Researcher: The target is small ribosomal subunit protein uS8 from a candidate division WOR-3 bacterium: MDAFADFLTRIRNGFRIRQREVSAPYARMKYELARVLLEEGFISNFQVEGEGHHKRIIISLKYDEDGASVIRGIEMISRQSRRLHVGVDQIPKVIGGLGVAVLTTSRGVMTDRDARRKRVGGEPICKVW

The starting binder is a nanobody, numbered sequentially along its chain: QVQLQESGGGLVQAGGSLRLSCAASGRTSSLYAMGWFRQAPGKEREFVAAVALIIGRTYNADSVKGRFTISRDNAKNTVSLQMNSLKPEDTAVYYCAANKGPDMDVGSVGYWGQGTQVTVSS

Here is the predicted structure of the unmutated complex.
């Protein structure tokens, strides 16, 4: 299984059963996704613990006052679609701008809105809503 | 089931303002997004503005940016559309829309209101 796809699945399974946290082995891409999720308000926190091959990333999932998950969905954009590097003029508006597409770009991992504002193109990797 | 009720439509002179409101009732906790579409006679229904109810992200169609502002009041399960600097081209039936997912394309919307007429005279 793709390690990034596994990470998204852990997050999805976690909020479906209302876990407080989920964890996965550390990777730079998982860290960058967690940062974006925190900045956009989808999670309450994240931490990196441990060293070497024991290093892990820990996501604190966020729930509203009724106990419903703030993240309603998180999906990997397919590998065929992910291979498409899109220019800034071609960044698709994810769901009329209501969901968040996350892209890798030459200037780092960022949301579709940040990429448009900074006028950089990139490869879409996942969408979250 | 979710029911949507619009209010606030009417006749206004060009350059004027109106505030539309949409109240949601029923199983509203399942909703992700609410927003507004409009349909002028002989034209297809088009997106105007929407808001993600929990995270608060908003999005406006290019044709109304800077003039229309969508806002939400989660305590009352309502969204409002403040329409400023109205033009005759804004004349249409305005429909409240809601969806359980993030898609607010016409074909993806899960729930529609009955519509409220907005008429902008020159």
């Amino acid at each position: 299984m793709d390690a990034f796809a596994d990470f998204l699945t852990r997050i999805r399974n976690g909020f479906r059963i209302r876990q407080r946290e989920v964890s996965a082995p550390y990777a730079r891409m998982k860290y960058e996704l967690a940062r974006v999720l925190l900045e956009e308000g989808f999670i309450s926190n994240f931490q990196v613990e441990g060293e070497g091959h024991h290093k892990r990333i820990i996501i604190s999932l966020k729930y509203d006052e009724d106990g419903a998950s703030v993240i309603r969905g998180i999906e990997m954009i397919s590998r065929q679609s992910r291979r498409l590097h899109v220019g800034v003029d071609q960044i698709p508006k994810v769901i009329g701008g209501l969901g968040v597409a996350v892209l890798t770009t030459s200037r780092g991992v960022m949301t579709d809105r940040d990429a448009r504002r900074k006028r950089v193109g990139g490869e879409p990797i996942c969408k979250v809503w | 089931q979710v029911q949507l009720q619009e209010s606030g439509g009417g006749l206004v002179q060009a350059g004027g303002s109106l505030r539309l409101s949409c109240a949601a009732s029923g199983r509203t906790s399942s909703l992700y997004a609410m927003g507004w579409f409009r349909q002028a006679p002989g034209k297809e229904r088009e997106f105007v503005a929407a808001v993600a109810l929990i995270i608060g992200r908003t999005y406006n169609a290019d044709s109304v940016k800077g003039r229309f502002t969508i806002s939400r009041d989660n305590a009352k399960n309502t969204v409002s559309l403040q329409m400023n600097s109205l033009k005759p081209e804004d004349t249409a039936v305005y429909y409240c829309a809601a969806n359980k997912g993030p898609d607010m394309d016409v074909g993806s919307v899960g729930y529609w209101g009955q519509g409220t007429q907005v008429t902008v005279s020159s």

Where does it sit?

Modeller: Mostly against target loops, including Phe42, Val70 and the stretch from Lys93 to Gly99, bordered by Arg72, Val100 and Trp129 in strands and Asp112 and Arg113 in a helix. Every structure and binding effect here is a prediction, not an experimental finding.

Researcher: In the first round, is S30H/Y32L, in CDR1, deleterious to binding?

Modeller: Yes, it is predicted to be highly deleterious. Binder Tyr32 originally lies against the target's Arg72 and Trp129, while Ser30 only grazes Arg72. The variant cannot be placed reliably. Losing the aromatic ring may matter, but the mutations aren't separated.

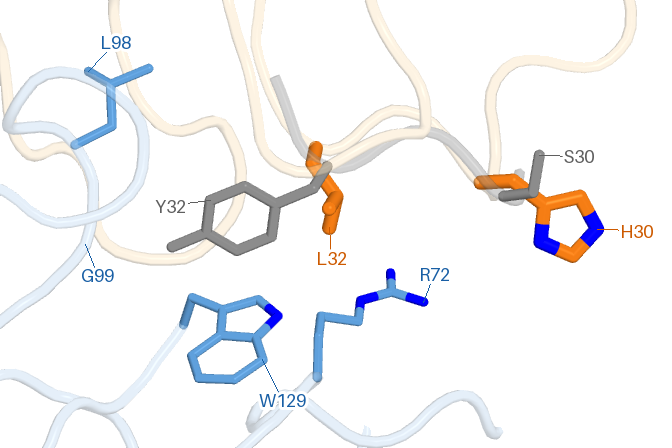
S30H/Y32L near target Arg72 and Trp129, with old side chains gray, new ones orange and target residues blue. In every panel, a dashed line is a polar contact in that particular model; the description keeps to bonds found in a majority of the models.

Researcher: Is the interaction likely to be reinforced by R57N/Y59F, in CDR2?

Modeller: No, likely undermined, with no dependable pose. Binder Arg57 forms a salt bridge with target Asp112, and Tyr59 hydrogen-bonds to target Lys93. Asparagine lacks the charge and phenylalanine the hydroxyl, so either loss could contribute.

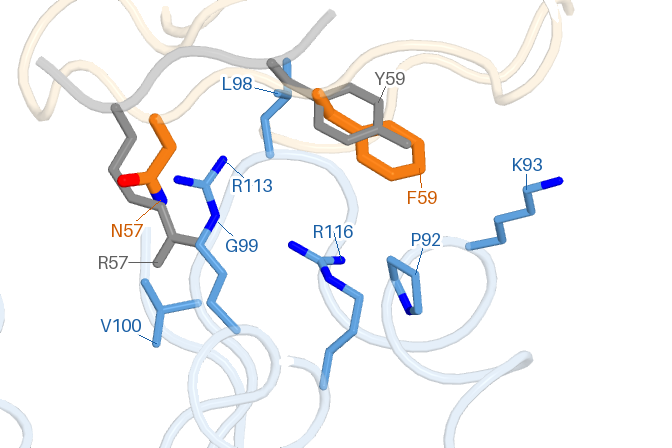
R57N/Y59F with target Lys93, Val100 and Arg113.

Researcher: Would P102G, in CDR3, make a stronger or a weaker candidate?

Modeller: Neither; it seems equivalent. Proline rests on the target's Ile95 and Trp129, whereas glycine only brushes Ile95. New contacts may compensate: binder Tyr32 reaches Ile95, and Arg57 hydrogen-bonds to the target's Gly97 backbone. The starting design remains the running best.

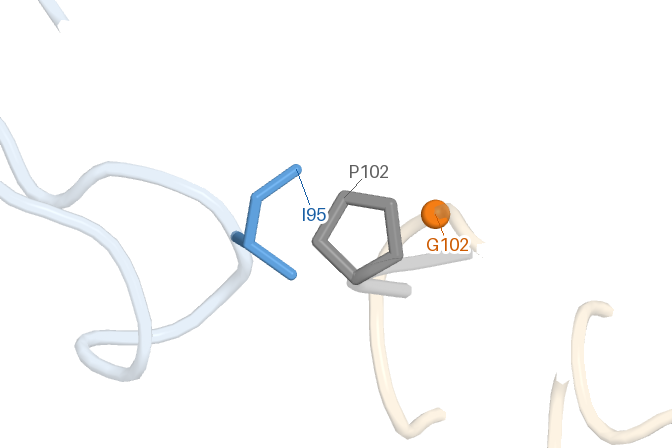
P102G beside target Ile95, with the old binder laid onto the new pose.

Researcher: Is Y32N/M104I deleterious to binding?

Modeller: Yes, severely, in the prediction, and the pose becomes uncertain. Binder Met104, in CDR3, hardly meets target Leu98, so I suspect Asn32, too short to cover the target's Arg72 and Trp129 as tyrosine does. This pair can't prove that.

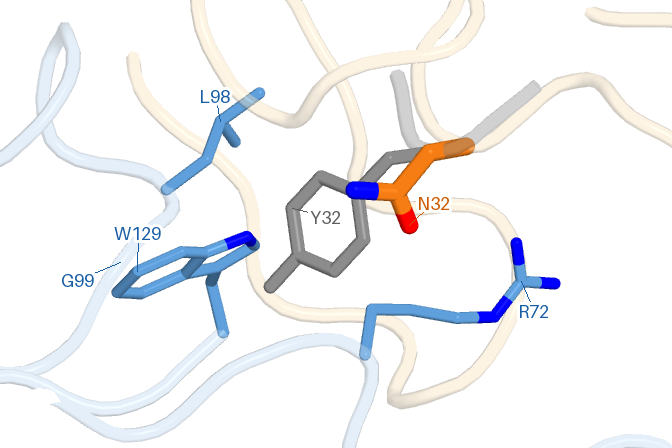
Y32N near target Arg72 and Trp129.

Researcher: Is R57T likely to reinforce the interaction?

Modeller: No, it likely undermines it, leaving no trustworthy pose. This isolates binder Arg57, which lies along the target's Val100 and Arg113 and pairs with Asp112. Its reach and charge apparently outweigh any repulsion from Arg113, and threonine offers neither.

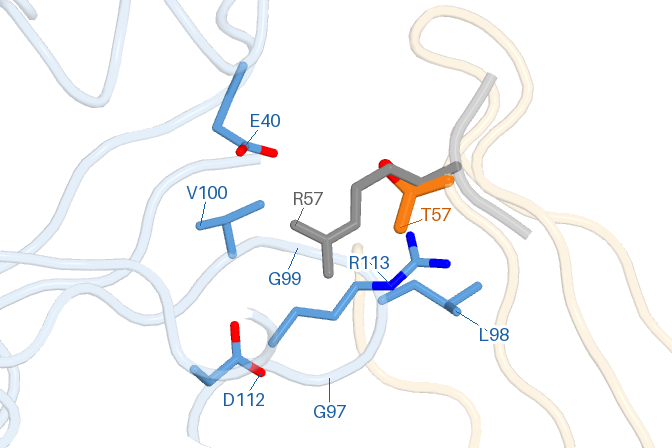
R57T with target Val100, Asp112 and Arg113.

Researcher: Would I54L/I55L, in CDR2, be stronger or weaker?

Modeller: Neither, by the prediction. Binder position 54 keeps target Val70 and adds Asp64, while 55 stays against target Phe42. These hydrophobic contacts seem to accept either branching pattern.

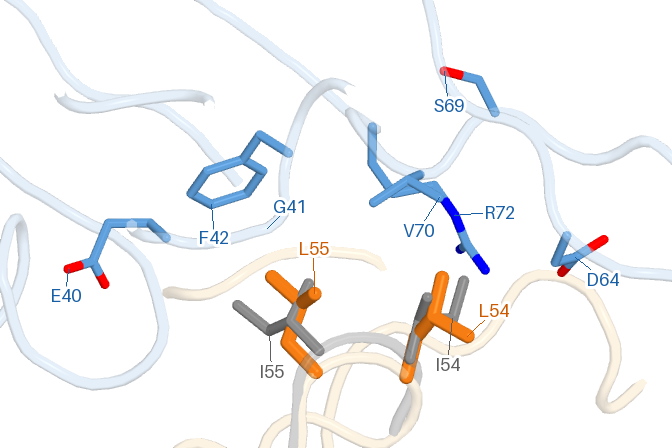
I54L/I55L with target Phe42, Asp64 and Val70.

Researcher: Is D103S, in CDR3, deleterious?

Modeller: No, it is predicted to be neutral. Both short side chains merely skim target Ile95, so the aspartate's charge seems to contribute little.

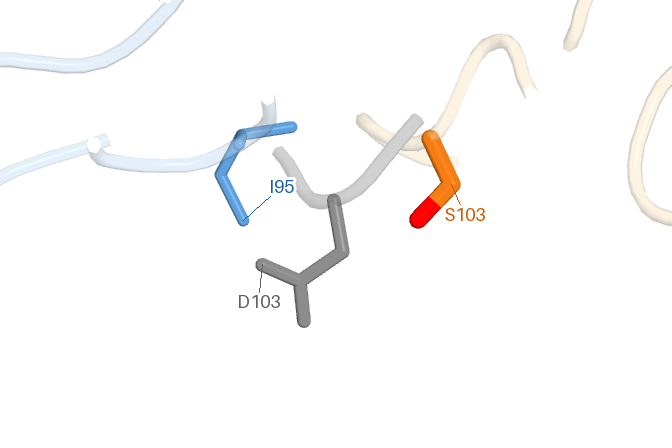
D103S beside target Ile95.

Researcher: Is A50M/P102L likely to reinforce the interaction?

Modeller: No, likely to leave it as is. Met50, in CDR2, meets target Leu98 as alanine does, and Leu102 keeps proline's partners, Ile95 and Trp129. Binder Ser29 and Tyr59 pick up contacts, but the added bulk brings no evident gain.

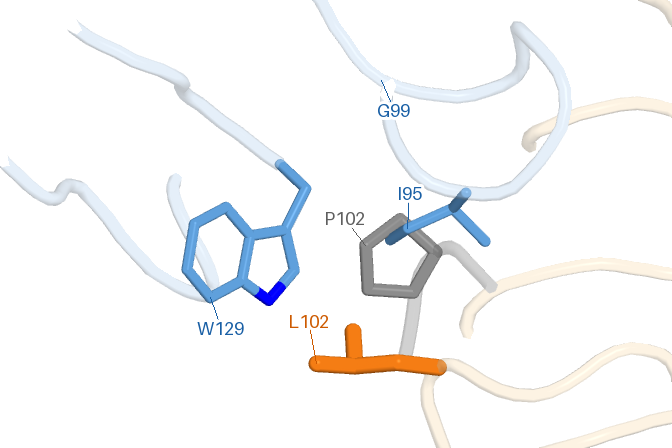
P102L with target Ile95 and Trp129.

Researcher: Would T58V, in CDR2, be stronger or weaker?

Modeller: It seems equivalent. This binder residue hydrogen-bonds to target Arg113 through its backbone, which valine does equally well.

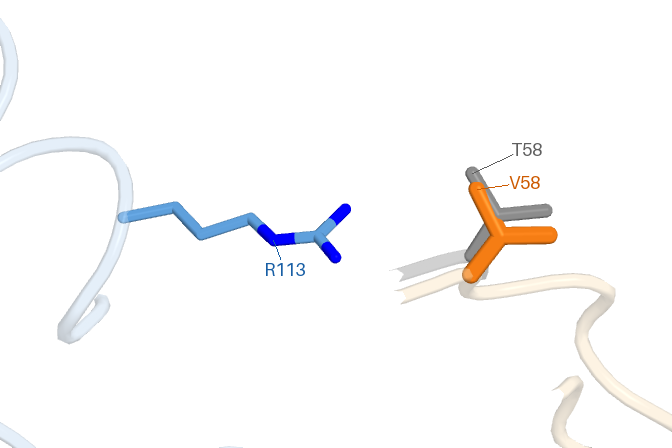
T58V beside target Arg113.

Researcher: Is P102L alone deleterious?

Modeller: No, it is computed to be neutral. Leucine retains the target's Ile95 and Trp129 and also reaches Leu98, yet the extra hydrophobic contact earns no advantage.

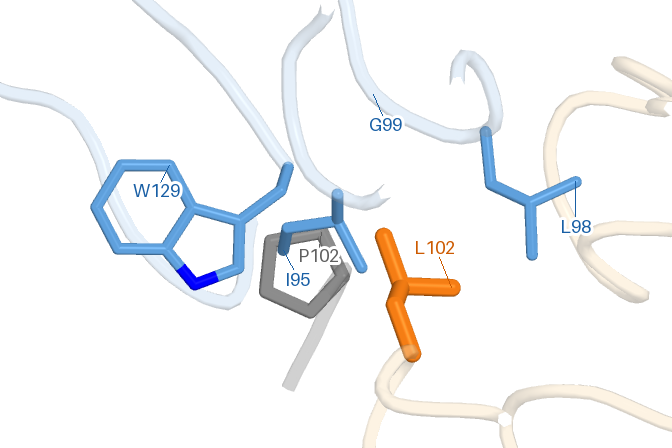
P102L with target Ile95, Leu98 and Trp129.

Researcher: Is Y32R/T58A likely to reinforce the interaction?

Modeller: No, it is likely left as is. Binder Arg32 gives up target Trp129 but stays against Arg72, despite their like charges, and forms a salt bridge with Asp64. Ala58 loses the backbone bond to target Arg113, while binder Ser29 gains a hydrogen bond to target Asp66. Gains may offset losses, so tyrosine is not the only workable residue at 32.

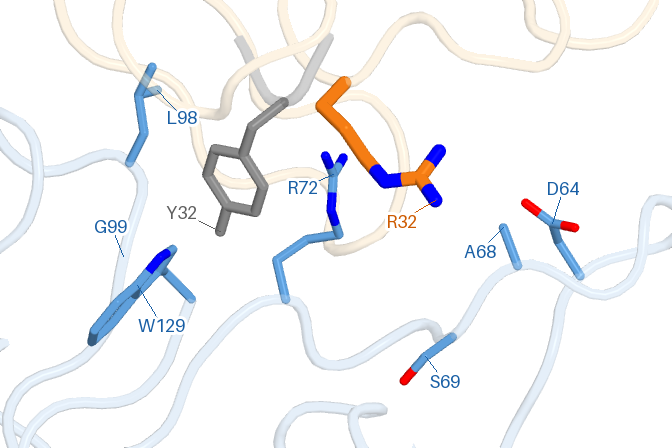
Y32R with target Asp64, Arg72 and Trp129.

Researcher: Would P102I be stronger or weaker?

Modeller: Neither, it seems. Isoleucine covers the target's Ile95 and Trp129 much as proline does. With glycine and leucine also tolerated, this binder position looks permissive.

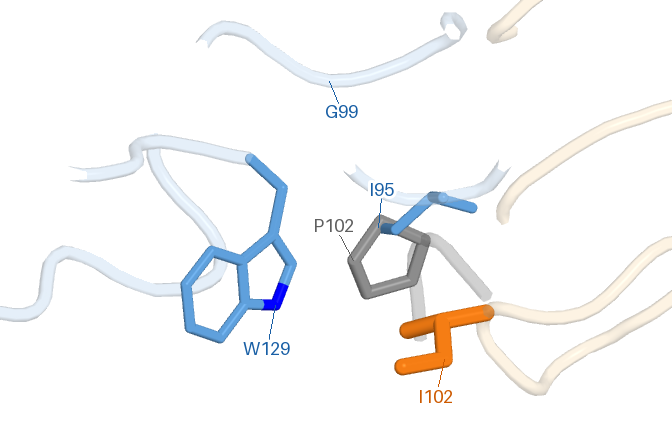
P102I with target Ile95 and Trp129.

Researcher: Is Y32L/V51F deleterious?

Modeller: Yes, it is expected to be very damaging, and no reliable pose emerges. Binder Val51, in CDR2, scarcely contacts target Leu98. Phenylalanine might crowd its surroundings, but Leu32 is the feature shared with the first round.

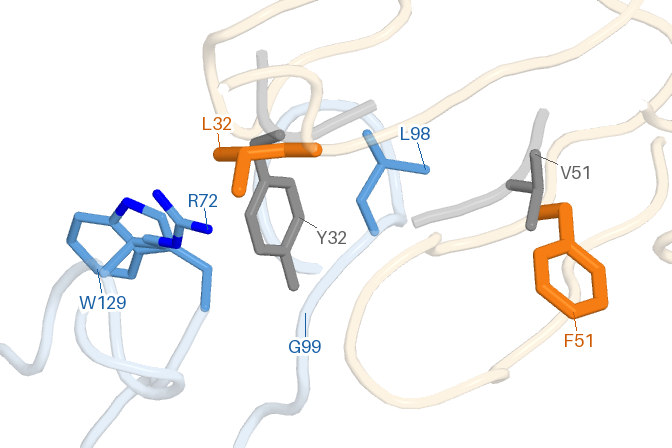
Y32L/V51F near target Arg72, Leu98 and Trp129.

Researcher: Is L31F/Y32M, in CDR1, likely to reinforce the interaction?

Modeller: No, likely to undermine it badly, leaving its placement unresolved. Binder Leu31 only grazes target Arg72. Methionine, like leucine and asparagine, offers neither tyrosine's ring nor arginine's salt bridge, which could explain the pattern, although position 32 never changes alone.

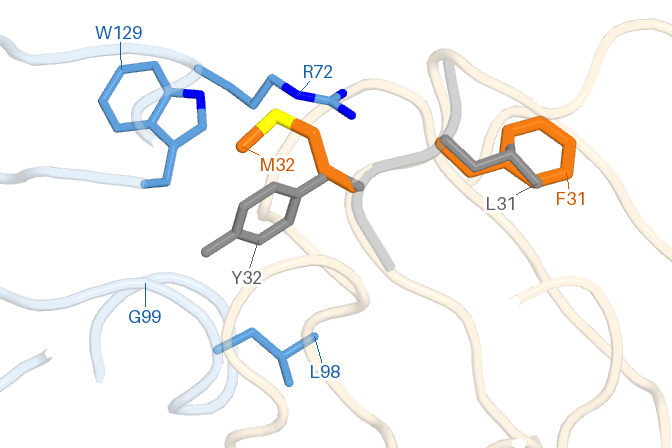
L31F/Y32M near target Arg72 and Trp129, with the variant laid onto the earlier design's pose.

Researcher: Would P102G/D103E be stronger or weaker?

Modeller: Stronger, it seems, and it becomes the running best. Binder Glu103 settles against the target's Ile95 and Gly96, where aspartate hardly reaches. Gly102 gives up proline's packing, and Tyr32 loses target Trp129. Since P102G alone is neutral, the longer glutamate appears to make the difference, though it may need glycine's flexibility beside it.

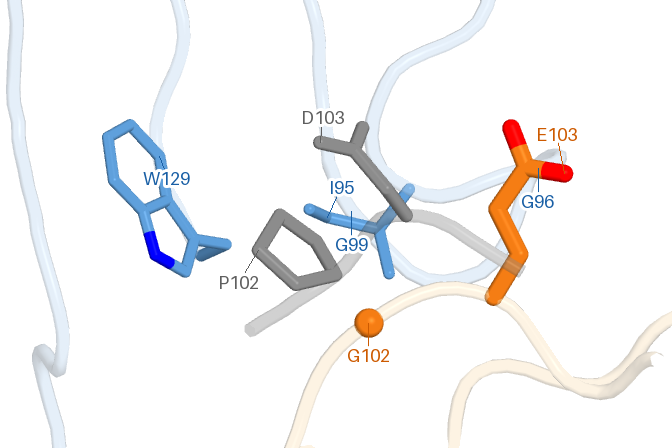
P102G/D103E with target Ile95, Gly96 and Trp129.

Researcher: On that design, is Y59S deleterious?

Modeller: No, it is predicted to be advantageous, and joins the running best. Tyrosine's packing and hydrogen bond with target Lys93 give way to a serine hydrogen bond with the Gly96 backbone. A small polar residue may fit closer to this glycine-rich loop. Binder Arg57 also gains a salt bridge with target Glu40, while Thr58 loses its bond to Arg113.

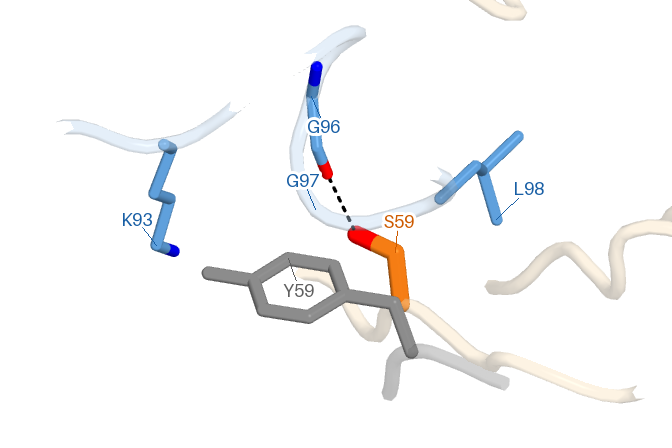
Y59S with target Lys93 and Gly96.

Researcher: Is adding A52S/I54N, in CDR2, likely to reinforce the interaction?

Modeller: Yes, likely reinforced, so both are carried forward. Binder Asn54 keeps isoleucine's contact with target Val70 and adds a hydrogen bond to its backbone, while Ser52 touches target Leu98 less than alanine does. Binder Tyr32 now meets Leu98 and Trp129, Thr58 regains its bond, and Arg57 loses Glu40. Asparagine's bond is a plausible cause, but neither mutation is tested alone.

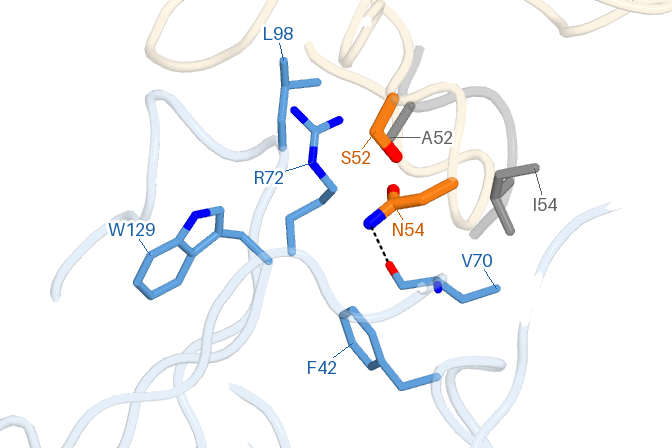
A52S/I54N with target Val70 and Leu98.

Researcher: Which design is best overall?

Modeller: The one carrying A52S/I54N/Y59S/P102G/D103E, predicted to be far better than the start, with a confidently modelled interface: QVQLQESGGGLVQAGGSLRLSCAASGRTSSLYAMGWFRQAPGKEREFVAAVSLNIGRTSNADSVKGRFTISRDNAKNTVSLQMNSLKPEDTAVYYCAANKGGEMDVGSVGYWGQGTQVTVSS

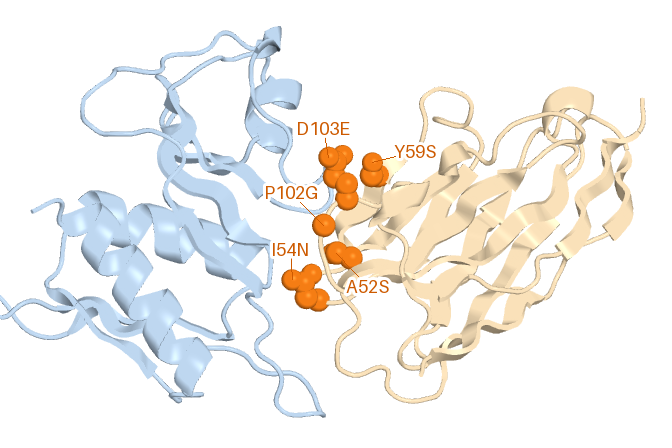
The final complex, with target pale blue, binder pale orange and changed side chains as orange spheres.

Researcher: What does this target want from a binder?

Modeller: The predictions favor tyrosine at binder position 32, spanning the target's Arg72, Ile95, Leu98 and Trp129, and arginine at 57, lying along Leu98 to Val100 and pairing with Asp112. Hydrophobic residues suit 50 and 55, against target Leu98 and Phe42, and the binder's backbone at 31 and 100 bonds to target Arg72.

They also favor polar side chains that reach the target's backbone: serine at 59 for Gly96 and, alongside Ser52, asparagine at 54 for Val70. Glutamate at 103, next to Gly102, covers target Ile95 and Gly96.

They argue against shortening Arg57 to an uncharged residue and, less conclusively, against leucine, asparagine or methionine at 32. Extra hydrophobic bulk at 50 or 102 brings no predicted benefit.